# Mutations in a minibinder against CutA

The target was the bacterial divalent-cation tolerance protein CutA.

Target sequence: MKASGRNRVVLVMCGTLTEGRRIARRVVSDRLAACVNIVLSPAESFYTWKGKLERAREYLLVMKTAAKHLAELENEVQRLHSHEVPEFIALPITEGSKKYLSWLEESVTKTSKRRK

Starting binder sequence: NENEKEFESYALELRMISEDIEEAKRDLAEAKKNGASERRIKMLERDLRLTIEMFIEISGFLAEAAEKVKKQ

The predicted pose of the binder on its target:
Amino acid sequence: MKASGRNRVVLVMCGTLTEGRRIARRVVSDRLAACVNIVLSPAESFYTWKGKLERAREYLLVMKTAAKHLAELENEVQRLHSHEVPEFIALPITEGSKKYLSWLEESVTKTSKRRK
Amino acid sequence: NENEKEFESYALELRMISEDIEEAKRDLAEAKKNGASERRIKMLERDLRLTIEMFIEISGFLAEAAEKVKKQ
């Protein structure tokens, strides 16, 4: 195991699989995330919105990226998300296998650009 | 070579986005048929619109990649 202070797991909820794929495809292609997992079974979300208890079906995205990309990643997720206030939560990756963390870090290193 | 790989990558991506467009269209149609809430219909309409916008954007990248292949 290798200690890591530079990497994050990001959790995002999407209202449809189509939304999840749209976001995942873009952020991986632009090297804003090394990997996005989409949990294909929906979750039920309960929350209060404007004083009313809401229940919704949502899909969980688990993203892995470097902390330095979080601001750009959040902006891109916000742009592509169909909800007013998308859930975007980042957690530190405290440890990971050496080979995996090296791959993660390399995967979000910008060596050629689709973006301007 | 790299230019041909880039072209093929965009072509594959467009095929996958095309499938997502069709799924988003089906989801919207089913929601309307089943009397879903206005909030859900608006979300699905936005979902479809954003997916089509991405298709258009990647189509532009494909055209640029095709020009690179033709000029090498």
């Amino acid at each position: 195991m290798k200690a890591s202070g530079r990497n994050r797991v990001v959790l995002v909820m999407c209202g449809t699989l189509t939304e999840g794929r749209r976001i995942a495809r873009r952020v991986v292609s632009d090297r804003l995330a090394a990997c996005v997992n989409i949990v294909l079974s929906p979750a039920e979300s309960f929350y209060t919105w404007k004083g009313k208890l809401e229940r919704a079906r949502e899909y969980l995205l688990v993203m892995k990226t470097a902390a330095k990309h979080l601001a750009e990643l959040e902006n891109e997720v916000q742009r592509l998300h169909s909800h007013e206030v998308p859930e975007f939560i980042a957690l530190p990756i405290t440890e990971g296998s050496k080979k995996y963390l090296s791959w993660l870090e390399e995967s979000v290193t910008k060596t050629s650009k689709r973006r301007k | 070579n790299e230019n041909e790989k880039e072209f093929e990558s965009y072509a594959l991506e467009l095929r996958m986005i095309s499938e997502d467009i069709e799924e988003a269209k089906r989801d919207l149609a089913e929601a309307k048929k089943n009397g879903a809430s206005e909030r859900r219909i608006k979300m699905l309409e936005r979902d479809l619109r954003l997916t089509i916008e991405m298709f258009i954007e990647i189509s532009g990248f494909l055209a640029e990649a095709a020009e690179k292949v033709k000029k090498q």

All structures and binding outcomes described here were computed rather than measured.

## K71N

The K71N mutant scored about level with the starting design, which remained the incumbent. Neither lysine nor asparagine made steady contact with CutA from this position at the end of binder helix 2. Elsewhere, binder R39 gained packing against target Y47, with no evident benefit.

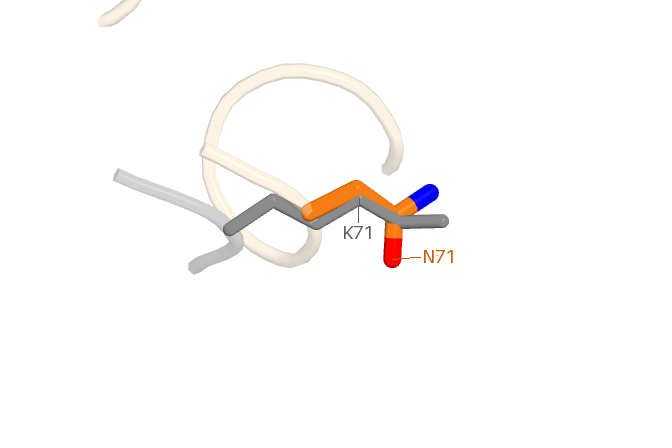
K71N, with the old side chain gray and the new one orange; target residues, blue in the close-ups, are too distant to appear here. Only one of the repeated predictions is pictured each time, with dashes for its possible hydrogen bonds; only those that persist from model to model count as bonds in the text.

## E23Q

E23Q gave a poorer predicted binder than the incumbent. On binder helix 1, E23 had formed a salt bridge with target R21. Glutamine has nearly the same shape but no charge, suggesting that the ion pair mattered, although the mutant could not be placed reliably on CutA.

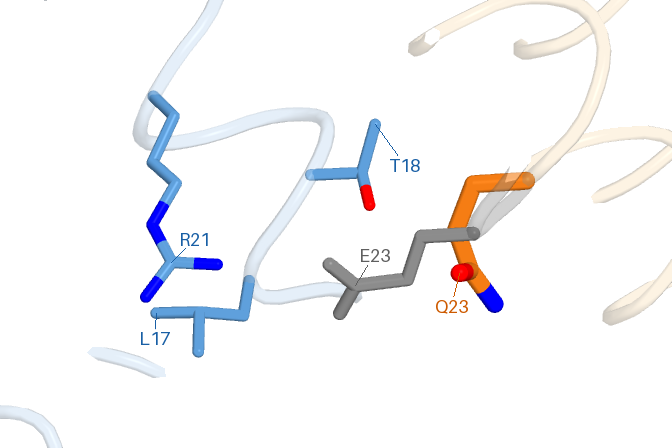
E23Q beside target L17, T18 and R21.

## E23D

The E23D mutant was inferior by the score. Its binding geometry was uncertain, so its contacts could not be read. Aspartate keeps the charge but is one methylene shorter, so pairing with target R21 probably required the reach of glutamate as well.

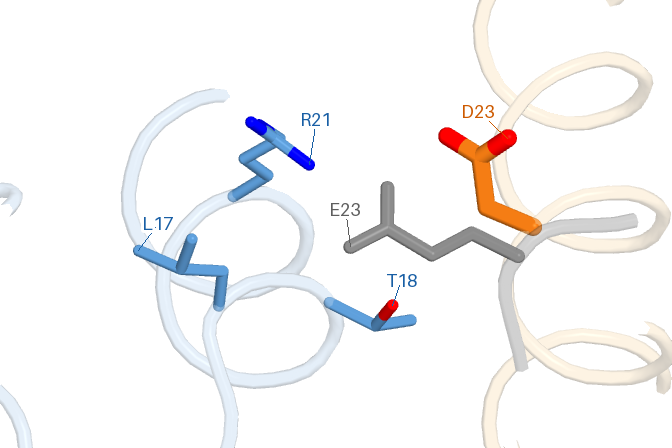
E23D with target L17, T18 and R21.

## R39E

R39E left predicted binding essentially unchanged and was not kept. On binder helix 2, R39 had only grazed target Y47, W49 and E54, and glutamate found no lasting partner. Such marginal contact may explain why even a charge reversal was tolerated.

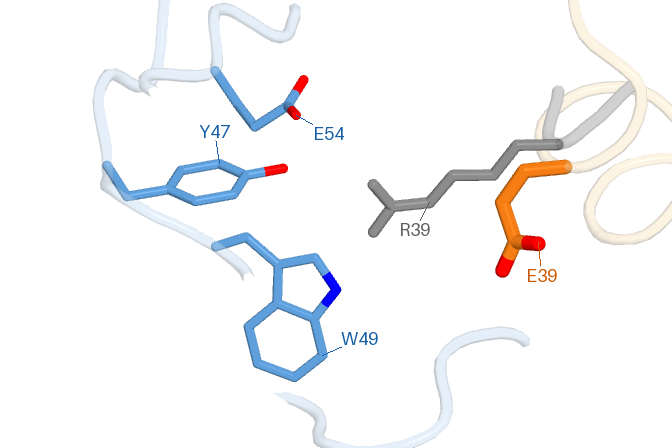
R39E near target Y47, W49 and E54.

## D27E

With D27E, the score was much the same, and the incumbent stayed. D27, on binder helix 1, had no steady contact, whereas the longer glutamate reached target T16 and packed against it. This extra contact apparently added little.

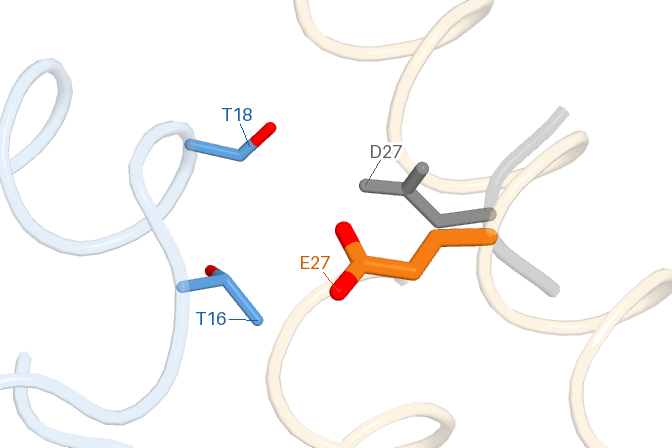
D27E alongside target T16 and T18.

## D20N

The D20N mutation produced a poorer predicted binder. From binder helix 1, D20 had packed against target T18 and R21 and formed salt bridges with target R21 and R25. No dependable model of the mutant complex emerged, but a neutral amide would be expected to suit two neighboring arginines less well than a carboxylate.

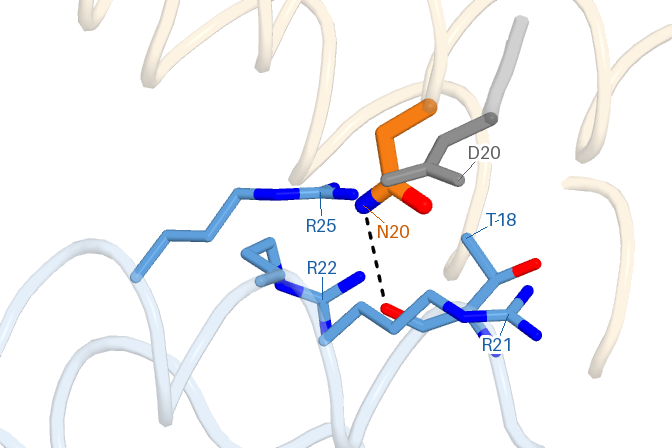
D20N among target T18, R21, R22 and R25.

## M43Y

M43Y was superior by the score and became the incumbent. On binder helix 2, methionine had rested against target G15, T16, S82 and H83, all loop residues. Tyrosine packed against target G15, E19, S82 and H83, and added hydrogen bonds to E19 and the backbone of G15.

Nearby, binder R40 also bonded to the target G15 backbone, and binder D47 gained a backbone hydrogen bond to target S82, though it now lay near the like-charged target E19. A rigid ring with a polar tip plausibly fitted these loops better than flexible methionine.

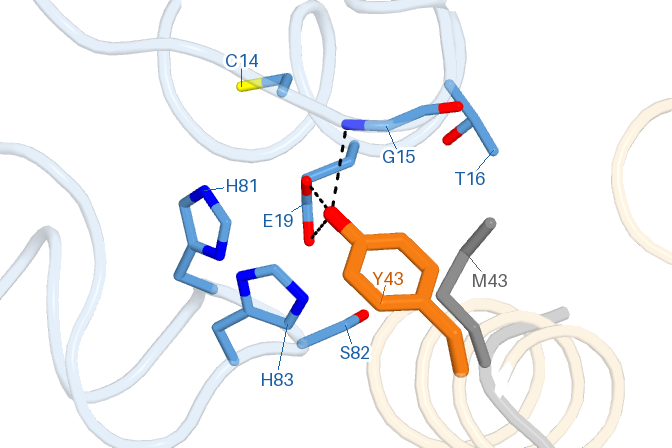
M43Y with target residues including G15, T16, E19, S82 and H83.

## E23R

Made on the M43Y incumbent, E23R was inferior by the score. The salt bridge to target R21 gave way to two positive charges close together, and binder D47 lost its packing against target T18. Repulsion was a likely cause. Together with E23Q and E23D, this suggested that the position needed both negative charge and sufficient length.

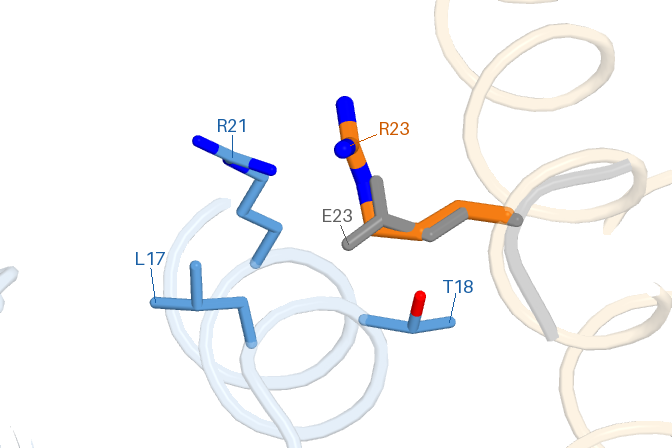
E23R next to target L17, T18 and R21.

## Y43K/R49K/L50Y

The triple mutant Y43K/R49K/L50Y was a far poorer predicted binder and could not be positioned with confidence. On binder helix 2, Y43 had engaged the target loops, L50 had packed against target R22 and L80, and R49 had lacked a steady partner. Losing the ring at 43 or adding bulk at 50 therefore seemed likelier causes than R49K, but the effects could not be separated.

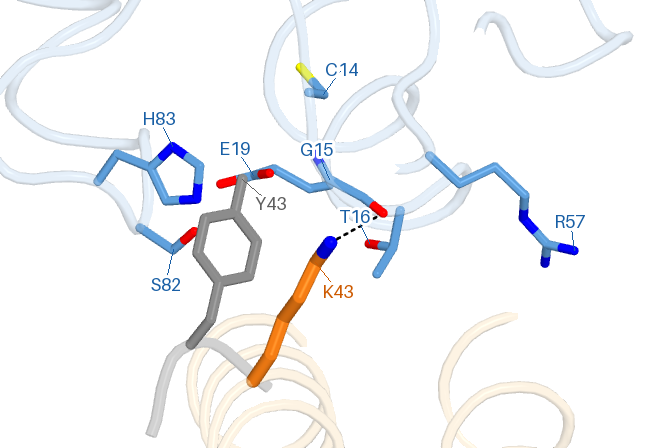
Y43K from the triple mutant, with target residues including G15, E19, S82 and H83.

## Y43R

Y43R alone proved inferior by the score. Arginine retained packing only against target H83, giving up the hydrogen bonds to target G15 and E19. Binder R40 and D47 lost their bonds to target G15 and S82, respectively, and binder T51 no longer packed against target T18. A flexible cation apparently could not replace the ring, even with an acidic target residue nearby.

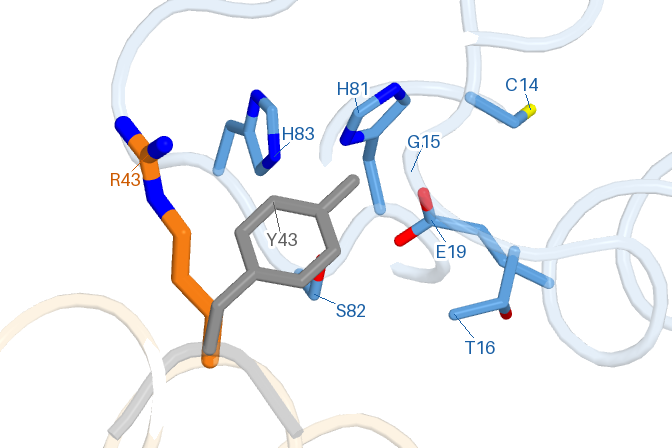
Y43R amid target residues including G15, E19, S82 and H83.

## Y43F/M54V/F61M

Y43F/M54V/F61M roughly tied with the incumbent by the score and was not adopted. Phenylalanine packed against target G15, T16, E19, S82 and H83 without the hydrogen bonds of tyrosine. Further along helix 2, binder V54 kept contact with target R22 and R26 but not L80, and binder M61 only brushed target R26, whereas F61 had packed against target R115.

Target R26 exchanged its salt bridge with binder E57 for one with binder E13 and gained packing from binder I58. The tie hinted that the ring at 43 mattered more than its hydroxyl, though the other mutations could have offset a loss.

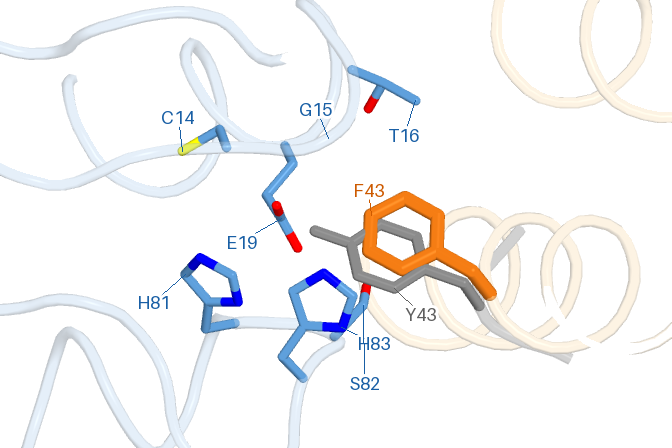
Y43F from the triple mutant, with target residues including G15, T16, E19, S82 and H83.

## D47E

D47E was markedly inferior by the score. On binder helix 2, D47 had made a hydrogen bond to target T16, packing with T18, a salt bridge with R22, and backbone hydrogen bonds to R22 and S82. The mutant yielded no trustworthy complex. Since the charge was preserved, the extra methylene probably disrupted a closely fitted polar network.

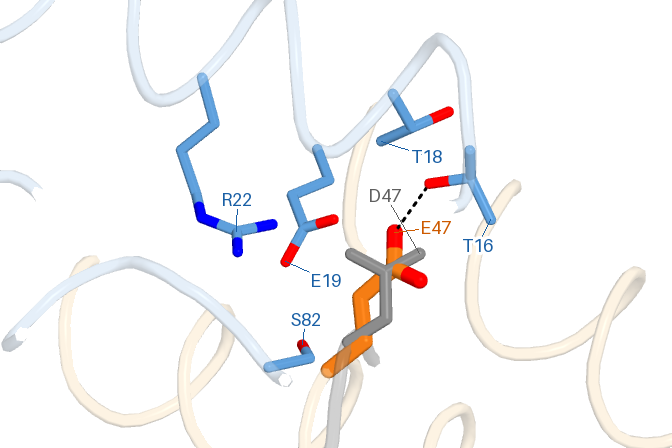
D47E surrounded by target T16, T18, E19, R22 and S82.

## M16Q

M16Q gave a better predicted binder and joined M43Y in the incumbent. On binder helix 1, methionine had simply packed against target R25; glutamine kept that packing and added a hydrogen bond. Target R25 also gained a salt bridge from binder E13 and packing from binder I17, while binder E23 settled against target T18.

In exchange, binder R46 lost a hydrogen bond to the target S82 backbone, and binder D47 and T51 lost packing against target T18. Fuller engagement of target R25 may have outweighed these losses.

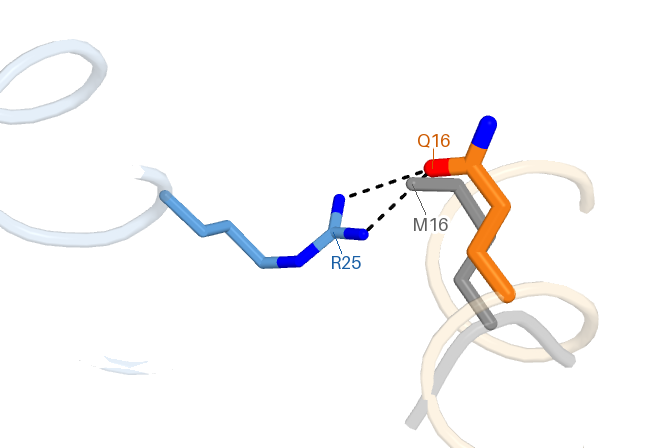
M16Q beside target R25.

## Q16I

The Q16I mutant was a much poorer predicted binder than the new incumbent. Isoleucine cannot hydrogen-bond through its side chain and scarcely reached target R25. Binder E13 lost its salt bridges to target R25 and R114, and binder Y10 lost its packing against R114. Although binder D20 gained contacts with target T18 and R25, the shorter, branched side chain seemed to unsettle this stretch of the interface.

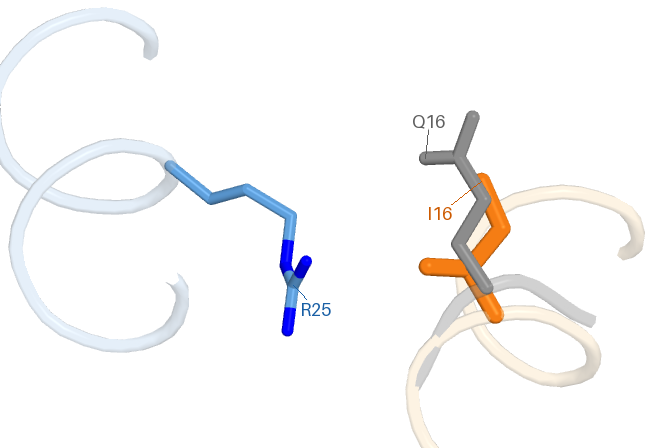
Q16I with target R25.

## Q16Y/I17Q/L50Y

By the score, Q16Y/I17Q/L50Y was far inferior. Binder Y16 packed against target R25 without the hydrogen bond, and binder Q17 only skimmed that arginine, where isoleucine had packed. Binder Y50 kept target R22 and L80 as neighbors and added H81 and S82.

Binder E13 traded its salt bridges with target R25 and R114 for one with R26, and binder A24 lost packing against target T18. New salt bridges from binder D20 and E57 to target R25 and R79, respectively, did not rescue the mutant. L50Y had now appeared in two large setbacks, but neither isolated its effect.

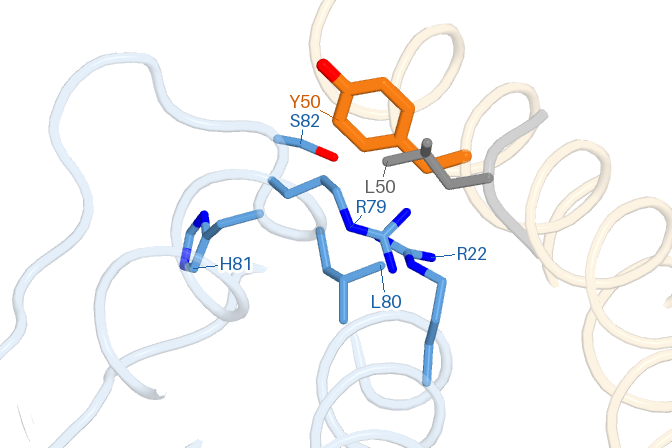
L50Y from the triple mutant, with target R22, R79, L80, H81 and S82.

## E13V

A poorer predicted binder resulted from E13V. Valine, on binder helix 1, preserved the packing against target R25 but could not form the salt bridges that glutamate had made with target R25 and R114. Binder Y10 also lost contact with R114. Packing alone seemed insufficient beside these arginines.

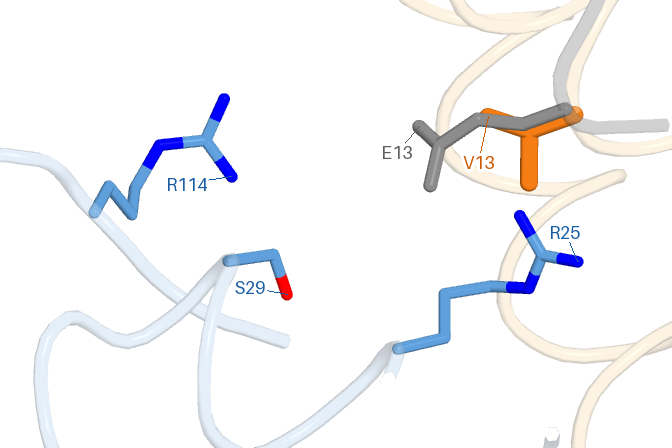
E13V near target R25, S29 and R114.

## R46K/M54E/F61L

The R46K/M54E/F61L mutant was superior by the score, and all three helix 2 mutations entered the incumbent. Binder K46 still packed against target S82 but lacked the hydrogen bond of arginine to the target H81 backbone. Binder E54 kept the packing against target R22, gave up that against R26, and formed a salt bridge with R25. Binder L61 touched target R114, as phenylalanine had, and R115 too.

Binder D20 regained packing against target T18 and a salt bridge with R25. Meanwhile, target R25 lost its salt bridge to binder E13 and its hydrogen bond to binder Q16, and binder A24 left target T18. Another acid among the target arginines was a plausible benefit, but no single mutation could be credited.

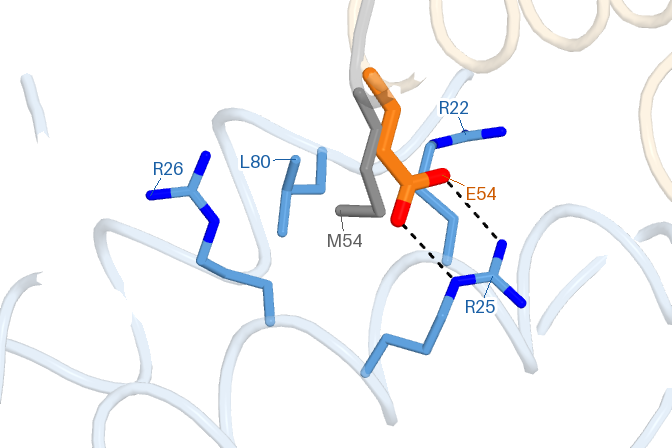
M54E from the triple mutant, with target R22, R25, R26 and L80.

## D47H/L50Q/E54Y

D47H/L50Q/E54Y made a far poorer predicted binder, with no reliable placement on CutA. The mutations replaced the aspartate at the center of the polar network, the leucine against target R22 and L80, and the glutamate paired with target R25. All three had contacted target R22, so disruption around that arginine was a reasonable inference, though their individual shares were unknown.

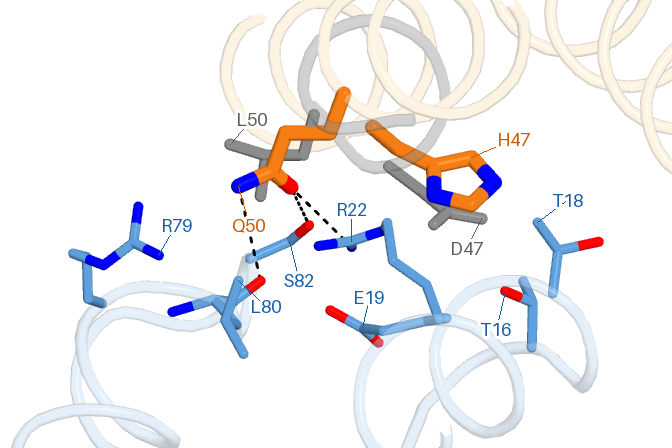
D47H and L50Q with target residues including T16, T18, R22, L80 and S82.

## D27S

D27S made no appreciable difference to predicted binding, and the incumbent was retained. Binder D27 had made only glancing contact with target T16, and serine made no steady contact. As with D27E, the result suggested a peripheral position.

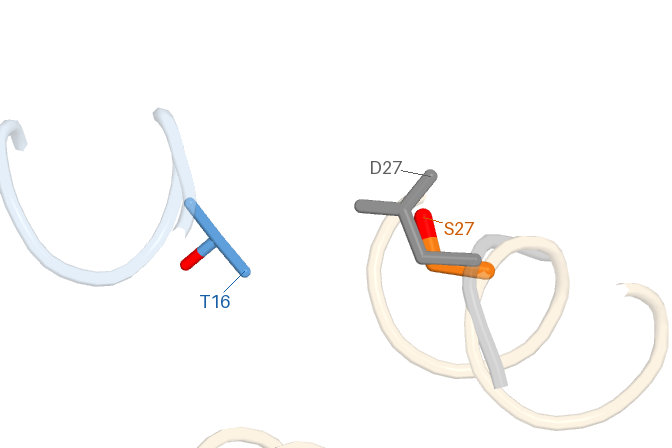
D27S near target T16.

## M16Q/M43Y/R46K/M54E/F61L

The best design overall carried M16Q/M43Y/R46K/M54E/F61L. It was a far better predicted binder than the starting design, and its interface was modelled with confidence.

Final binder sequence: NENEKEFESYALELRQISEDIEEAKRDLAEAKKNGASERRIKYLEKDLRLTIEEFIEISGLLAEAAEKVKKQ

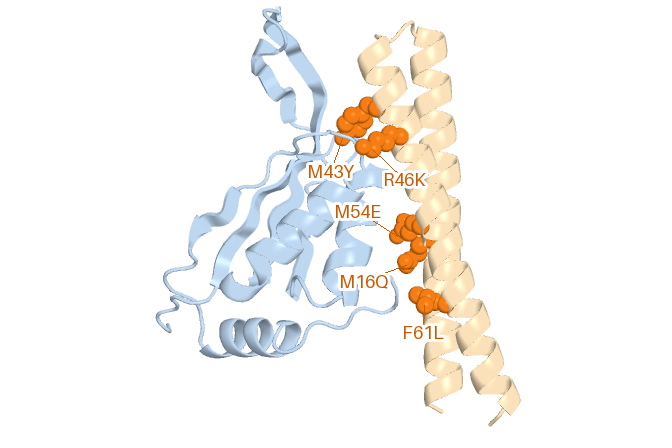
The final complex, with CutA pale blue, the binder pale orange, and the side chains of M16Q/M43Y/R46K/M54E/F61L as orange spheres.

## What the predictions favored against CutA

The predictions favored acidic side chains facing the arginines of CutA. In the final model, binder E13 paired with target R114, D20 with target R21 and R25, E23 with target R21, D47 with target R22, E54 with target R25, E57 with target R26, and E64 with target R115. Single mutants supported the first four binder positions, and length counted as well as charge: glutamate was preferred at 23 and aspartate at 47.

Against the target loops around G15, S82 and H83, the preference was for an aromatic ring at binder position 43, with tyrosine best supported. Glutamine was favored at binder position 16, although its hydrogen bond did not persist in the final model. Binder K46, L50 and L61 supplied packing but, like binder E54, were tested only in combinations. Binder positions 27, 39 and 71 tolerated the substitutions tried.

On the binder, the predictions argued against removing the charge at 13, 20 or 23, reversing it at 23, swapping aspartate and glutamate at 23 or 47, placing isoleucine at 16, or putting a basic side chain at 43.